The target was a MarR family winged helix-turn-helix transcriptional regulator from Paenibacillus, possibly just one domain of the protein.

Target sequence: MSTDHKPDMPQINRALIEQIRENSARAVLFHQAIADEYGLNATDHKCLMFLSQGEGEGVTAGQLAELTGLTTGAVTSIIDRLEKAGFARREKDPNDRRKVIVRAIPEQVARIGERFRSIQDNTLKLLSRYSEQELQVILDFLQASNQMSMDEIERIHGKD

The site was mostly helical, drawing on target residues from His31 to Gly56 and from Ala104 to Leu124, along with Leu67. A 64-residue minibinder met it chiefly through its second and third helices.

Starting binder: GKMTKEEFQKELFKEAREFAGEYELVVNLMIAYLMSEKPDDELFTKKELQAYLSYLKMVVKALE

Computed backbone of the complex, before any changes:
């Protein structure tokens, strides 16, 4: 008879399950921290994406409304928020000074990129702590876990 | 036509790899962040795809 009480589940399996939960919770917190830093909602980002077309040559508010399917009033409010946050600027059209164009500000976009570059660098540093064999095992597990999640989602949607 | 969120995200990852170079993880993390803001049932257009790709290119260019 062993002096230790054996658990129903191996301790490593319990620890892994706990870390899967923690990782999911951390991803949510991480995306919220980024959103809080920039102060932009999803619709603001949609407009910013269209302002970046043609390597940032810019568009009028009317063109932006057409591209996004939003009203001109809504687009005007979004442009105001983007300007206040430093992501966009209104400028006079060089070909028609009666027109106002809106452009994305490249240096502010670059600051977003630098945040994600830092995360990339730290991620690569973390991965470098493991052998190729160890990384292959991690990869296999993550791929299987992703497939399991898709299968469970399909099962839930097909429950009748 | 329009793409589901899952189809749109797959297409973004696929096309962005063509310009991401050493910043592929940056681009992947940014796509994940941008998609986290979108409802799961949102539909996306080809024009939106090109807008997102232009934005991601601007980021990569700025990091180079």
């Amino acid at each position: 008879m062993s002096t230790d009480h054996k658990p129903d589940m191996p301790q490593i399996n319990r620890a892994l399950i706990e870390q899967i939960r923690e990782n999911s919770a951390r991803a949510v917190l991480f995306h919220q921290a980024i959103a809080d830093e920039y102060g932009l909602n999803a619709t603001d980002h949609k407009c910013l994406m269209f302002l970046s077309q043609g390597e940032g040559e810019g568009v009028t508010a009317g063109q932006l409304a057409e591209l996004t399917g939003l009203t001109t009033g809504a687009v005007t409010s979004i442009i105001d928020r983007l300007e206040k946050a430093g992501f966009a600027r209104r400028e006079k059209d060089p070909n028609d000074r009666r027109k106002v164009i809106v452009r994305a500000i490249p240096e502010q976009v670059a600051r977003i990129g630098e945040r994600f570059r830092s995360i990339q660098d730290n991620t690569l540093k973390l991965l470098s702590r493991y052998s190729e064999q160890e990384l292959q095992v991690i990869l296999d597990f993550l791929q299987a876990s992703n497939q399991m999640s898709m299968d469970e989602i399909e099962r839930i949607h097909g429950k009748d | 036509g329009k793409m589901t969120k899952e189809e749109f995200q797959k297409e973004l990852f696929k096309e962005a790899r063509e310009f991401a170079g050493e910043y592929e993880l940056v681009v992947n993390l940014m796509i994940a962040y941008l998609m986290s803001e979108k409802p799961d049932d949102e539909l996306f257009t080809k024009k939106e795809l090109q807008a997102y790709l232009s934005y991601l290119k601007m980021v990569v260019k700025a990091l180079e």

All structures and changes in binding described here were computed by a model that judged predicted interfaces, and none was measured. Each variant carried substitutions in the template, the best binder up to that point, and was ranked against it.

## Variant 1

Leu25 to Ala in binder helix 2 was paired with Glu48 to Val in helix 3. The leucine had rested on target Gln120 and Thr123, with a backbone hydrogen bond to Gln120. The glutamate had formed a salt bridge with target Lys46 and touched Phe50.

The variant ranked far lower, and the model could not place it reliably on the target. Lost packing, the lost charge pair or both may have been responsible.

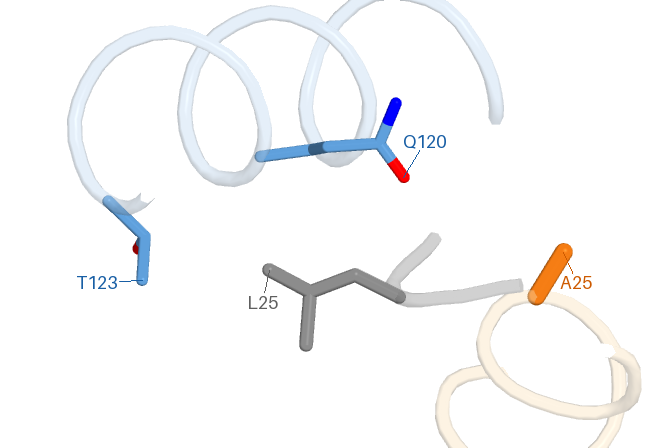
Leu25 to Ala, overlaid on the template's pose near target Gln120 and Thr123, with the old side chain gray, the new one orange and target residues blue. Here and below, any dashes link polar atoms that lie close in one sampled model; a bond that most other predictions lack is treated as absent in the text.

## Variant 2

Tyr55 to Phe removed a hydroxyl from a helix 3 ring lying against target Leu48, Met49, Ser52 and Val109.

This ranked higher and became the template. Phenylalanine kept the same neighbours. Burying an unpaired hydroxyl is costly, so a plain ring probably suited this largely nonpolar patch better.

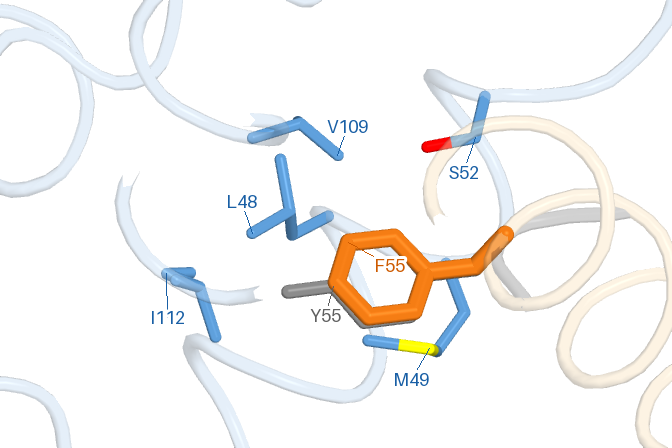
Tyr55 to Phe among target Leu48, Met49, Ser52, Val109 and Ile112.

## Variant 3

Met58 to Ala shortened a helix 3 side chain that had packed against target Ser52 and Val109.

The ranking hardly moved, and methionine stayed. Alanine only grazed Val109, which suggested that the longer side chain's packing added little.

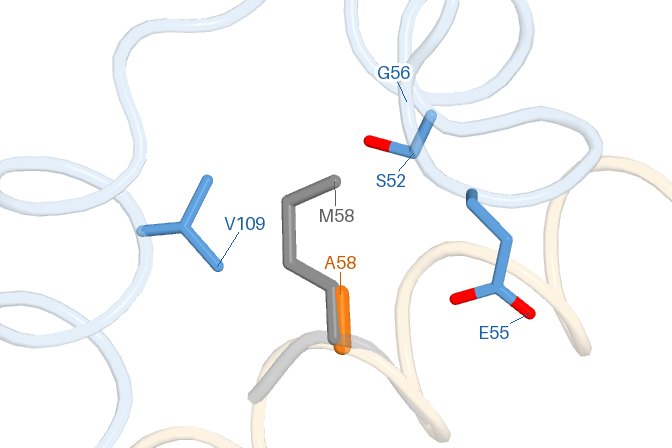
Met58 to Ala near target Ser52 and Val109.

## Variant 4

Glu37 to Gln neutralized a helix 2 residue that had touched target Ala42 and His45 and hydrogen-bonded to the histidine.

It ranked level with the template and was not kept. Glutamine still touched His45, but the hydrogen bond now came from binder Tyr33, perhaps offsetting the loss.

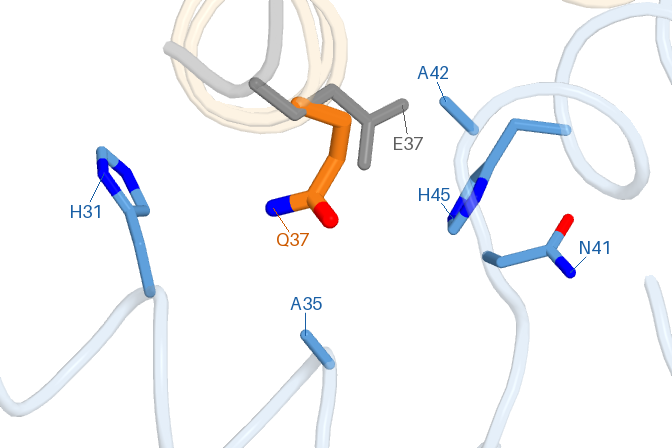
Glu37 to Gln beside target Ala42 and His45.

## Variant 5

Ala51 to Tyr put a large ring on helix 3, where a methyl group had sat against target Met49, Phe50 and Gln53.

The result ranked lower. Tyrosine reached target Leu67 but left Met49, while binder Glu37 lost target His45 and binder Phe55 lost target Leu48. Despite new polar contacts elsewhere, the ring probably disturbed a close fit.

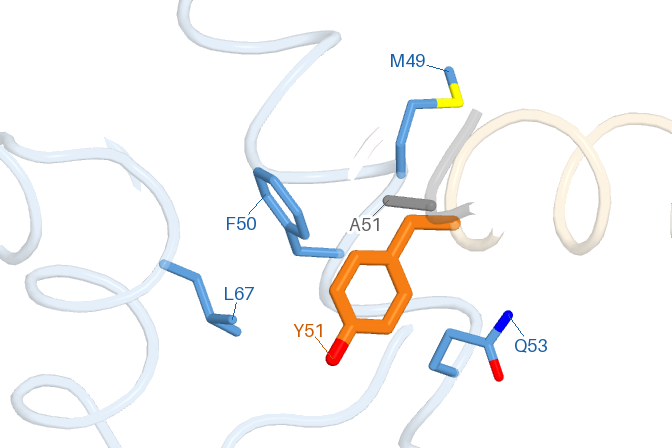
Ala51 to Tyr with target Met49, Phe50, Gln53 and Leu67.

## Variant 6

Val26 to Glu introduced a charge into helix 2. Valine had nestled against target Phe116, Arg117 and Gln120, its backbone hydrogen-bonded to Gln120.

This variant ranked far lower. Glutamate lost Phe116 and came close to the like-charged target Asp121, and the backbone bonds from binder residues 22, 25 and 26 to Gln120 disappeared. Repulsion and poorer hydrophobic packing were the likely causes.

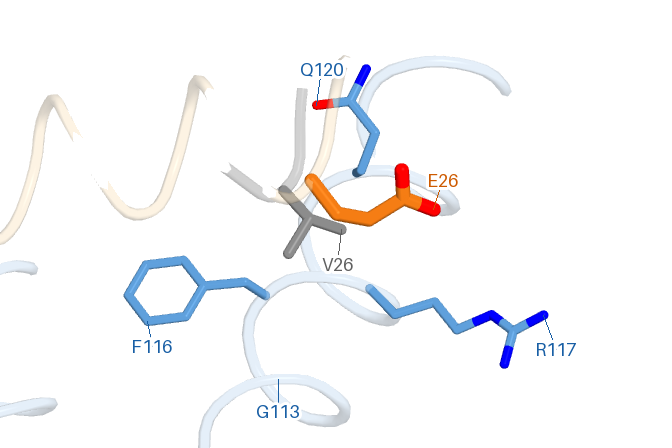
Val26 to Glu near target Phe116, Arg117 and Gln120.

## Variant 7

Leu63 to His changed the end of helix 3, where leucine had covered target Gly113, Glu114 and Arg117 and made a backbone hydrogen bond to the arginine.

Histidine ranked lower. It touched and hydrogen-bonded to Arg117 but gave up Gly113 and Glu114. Glycine leaves a helix surface exposed, and leucine probably filled that space better than a polar ring.

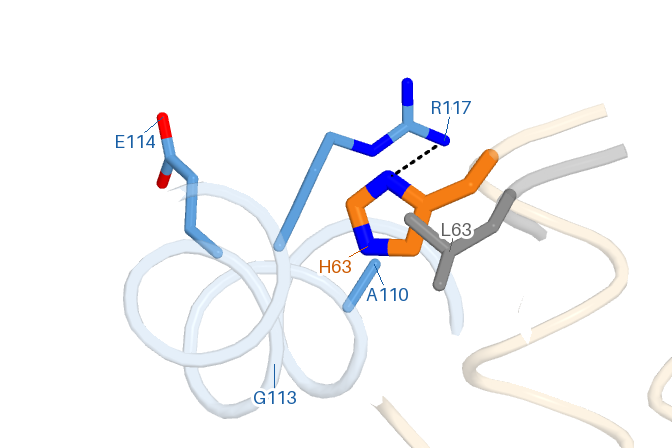
Leu63 to His opposite target Gly113, Glu114 and Arg117.

## Variant 8

Glu37 to Ser shortened the helix 2 side chain that reached target Ala42 and His45.

The variant ranked neither higher nor lower to any real degree, so the template stood. Serine merely brushed Ala42, and binder Tyr33 again took over the hydrogen bond to His45. The glutamate appeared dispensable.

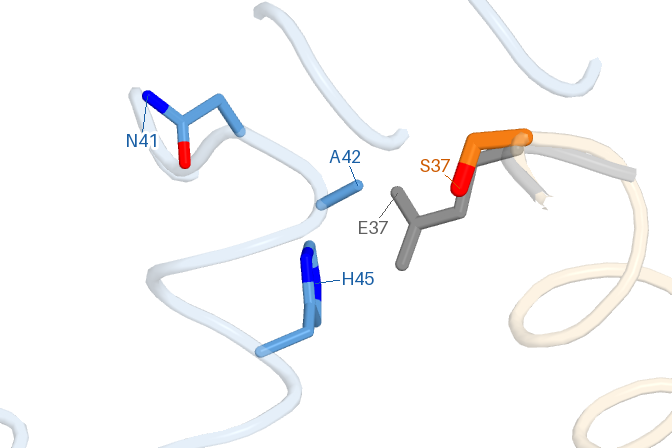
Glu37 to Ser near target Asn41, Ala42 and His45.

## Variant 9

Tyr33 to Ala and Glu37 to Leu were made together in helix 2. The tyrosine had spanned target His31, Ile34, Ala35, His45 and Phe116, with the glutamate alongside at Ala42 and His45.

The pair ranked lower. Alanine made no lasting contact, leucine lay on target Ala35 and His45, and binder Ser36 lost target His31. Since position 37 had tolerated other residues, the missing ring was the likelier cause, though neither substitution was tested alone.

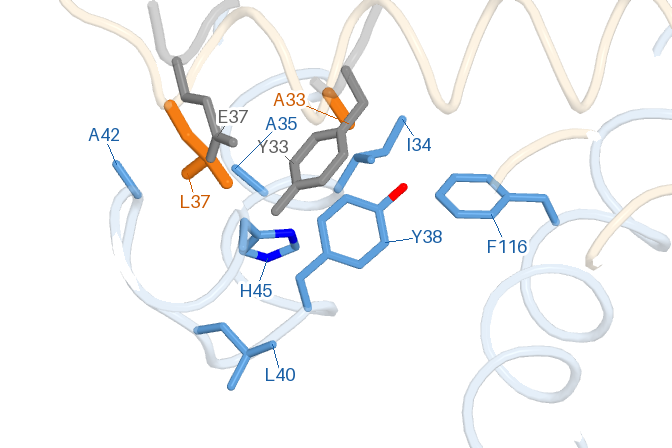
Tyr33 to Ala and Glu37 to Leu with target Ile34, Ala35, His45 and Phe116.

## Variant 10

Lys38 to Gln altered the binder loop after helix 2, where lysine had made only glancing contact with target Ala42 and Lys46.

Glutamine ranked higher and was carried forward. It packed against both residues and hydrogen-bonded to the Ala42 backbone. Binder Glu42 gained a salt bridge to target Lys46, binder Phe44 settled against that lysine, and binder Tyr33 bonded to target His45. Removing a positive charge near Lys46 plausibly let the loop sit closer, outweighing the loss of backbone bonds from binder Glu22 and Leu25 to target Gln120.

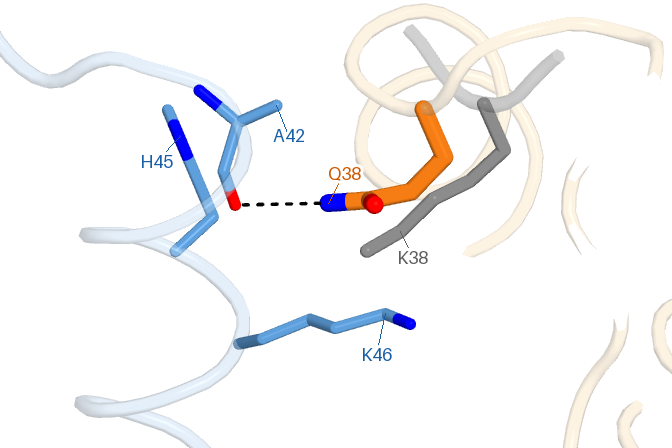
Lys38 to Gln beside target Ala42, His45 and Lys46.

## Variant 11

Leu25 to Gln made a helix 2 side chain polar. In this template the leucine lay along target Gln120, Thr123 and Leu124.

The two ranked about equally, and leucine was retained. Glutamine touched only Gln120, while binder Tyr33 gained a hydrogen bond to the target Ala35 backbone. Packing on Thr123 and Leu124 seemed unnecessary, which hinted, without proof, that Glu48 had mattered more in variant 1.

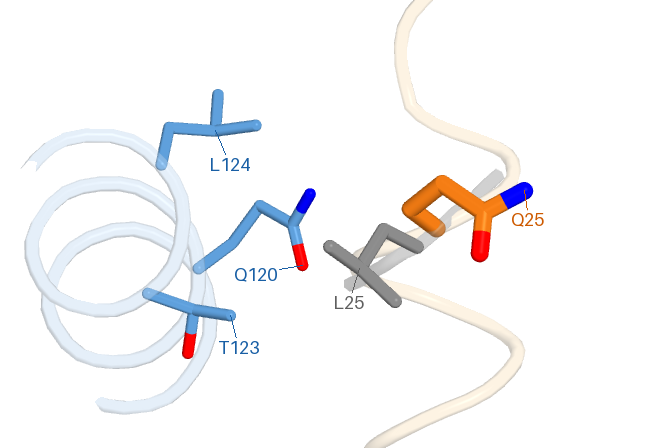
Leu25 to Gln near target Gln120, Thr123 and Leu124.

## Variant 12

Lys47 to Tyr and Leu63 to Glu both fell in helix 3. The lysine had skimmed target Phe50, Gln53 and Leu67, and the leucine had packed on target Gly113, Glu114 and Arg117.

Together they ranked far lower. Tyrosine packed against all three of the lysine's neighbours and hydrogen-bonded to Gln53. Glutamate traded the leucine's packing for a salt bridge with Arg117, and the binder loop lost contacts with target Ala42 and Lys46. The loss of packing at position 63 echoed variant 7, but either substitution could have contributed.

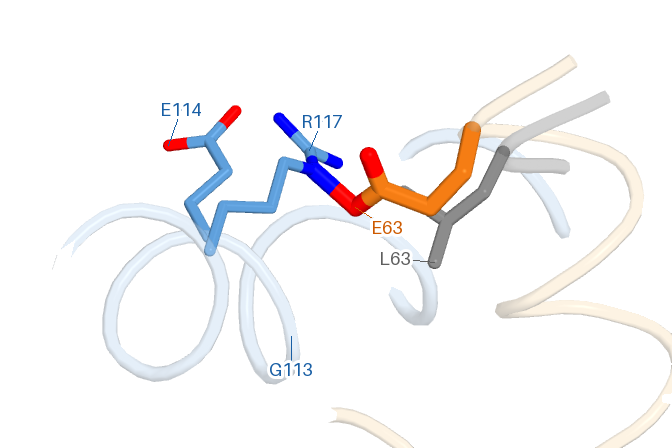
Leu63 to Glu opposite target Gly113, Glu114 and Arg117.

## Variant 13

Tyr23 to Glu replaced a ring in the loop before helix 2 that had scarcely reached target Arg117 and Gln120.

The ranking was essentially unchanged, as was the template. Glutamate formed a salt bridge with Arg117, and binder Leu25 slipped off target Thr123. A charge pair at the rim competes with water and may have added little.

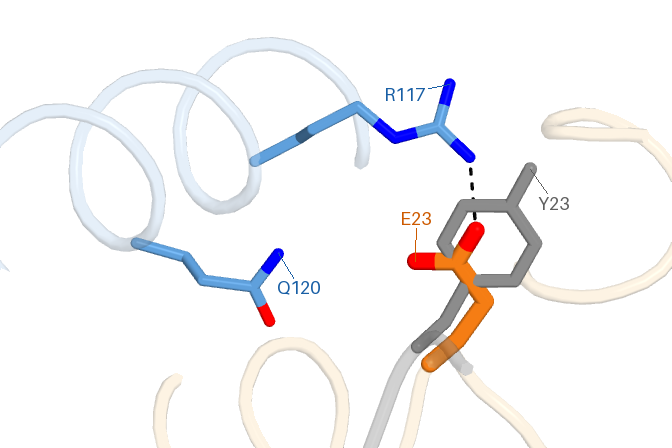
Tyr23 to Glu near target Arg117 and Gln120.

## Variant 14

Lys47 to Gln removed a helix 3 charge that had been in light contact with target Phe50, Gln53 and Leu67.

It ranked on a par with the template and was set aside. Glutamine packed on Leu67, while binder Phe44 and Met58 lost contacts with target Lys46 and Pro106, respectively. These small shifts may have cancelled.

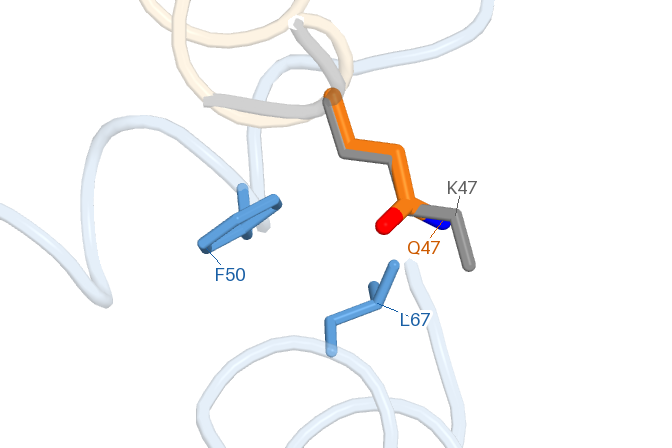
Lys47 to Gln beside target Phe50 and Leu67.

## Variant 15

Ser36 to Asp in helix 2 accompanied Tyr52 to Phe in helix 3. Serine had touched and hydrogen-bonded to target His31, and tyrosine had leaned on target Met49.

This combination ranked lower. Both new residues kept those contacts, and phenylalanine added target Lys46, although binder Glu37 lost target His45. The contacts offered no clear explanation, and the two effects could not be separated.

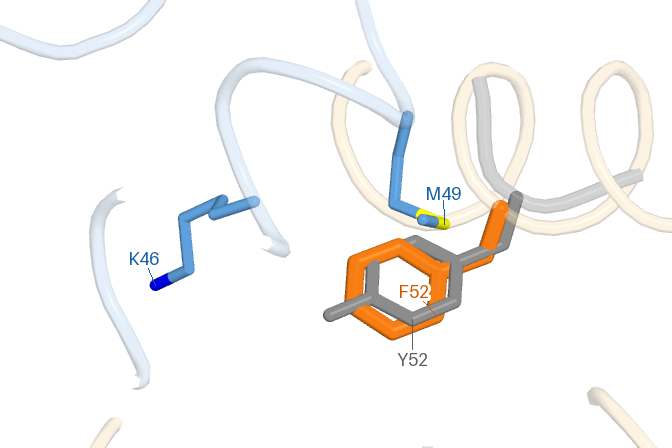
Tyr52 to Phe with target Lys46 and Met49.

## Variant 16

Ala32 to Glu was combined with Glu37 to Gln in helix 2. Alanine had been just within reach of target His31, and glutamate had rested on target His45.

The variant ranked higher and became the template. Each new residue made much the same contact as the old one, leaving the gain unexplained. Glu37 to Gln had been neutral alone, but on an earlier template, so neither substitution could take the credit.

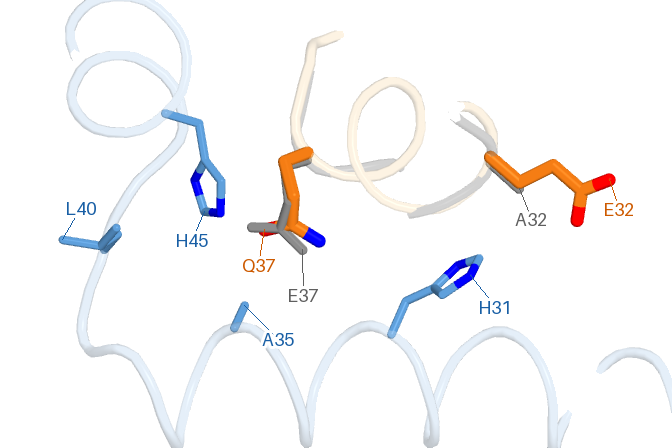
Ala32 to Glu and Glu37 to Gln near target His31, Ala35 and His45.

## The resulting binder

Variant 16 was the best overall, carrying Ala32 to Glu, Glu37 to Gln, Lys38 to Gln and Tyr55 to Phe. It ranked far higher than the starting binder, and its interface was predicted with confidence.

Final binder: GKMTKEEFQKELFKEAREFAGEYELVVNLMIEYLMSQQPDDELFTKKELQAYLSFLKMVVKALE

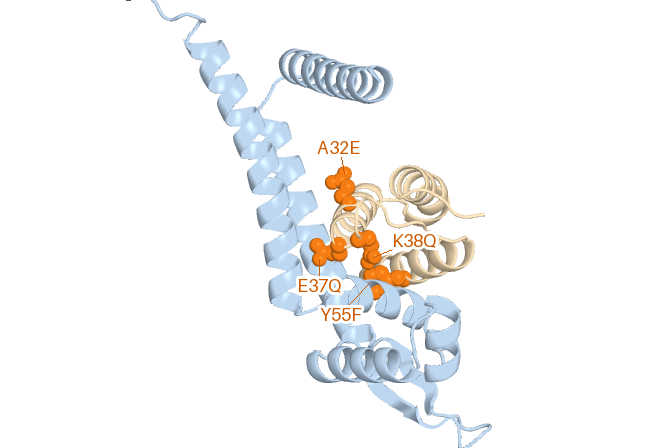
The final complex, with the target pale blue, the binder pale orange and the substituted side chains as orange spheres.

## What the predictions favored

The predictions favored a binder with nonpolar contacts along both helices: Val26, beside Leu29 and Met30, on target Phe116; Phe55 on target Leu48 and Met49; and Leu63 over target Gly113 and Glu114. A small residue suited binder position 51. The broad contacts of binder Tyr33 and the salt bridge from binder Glu48 to target Lys46 looked worth keeping, although each was only removed alongside another substitution.

Near target Ala42 and Lys46, the model preferred neutral, hydrogen-bonding glutamine to lysine at binder position 38. Binder positions 23, 25, 37, 47 and 58 each accepted a single substitution with little effect. The features to avoid were an acid at binder position 26, a bulky ring at 51, a hydroxyl on the ring at 55 and a polar residue at 63. New hydrogen bonds or salt bridges did not improve predicted binding when they displaced close hydrophobic packing.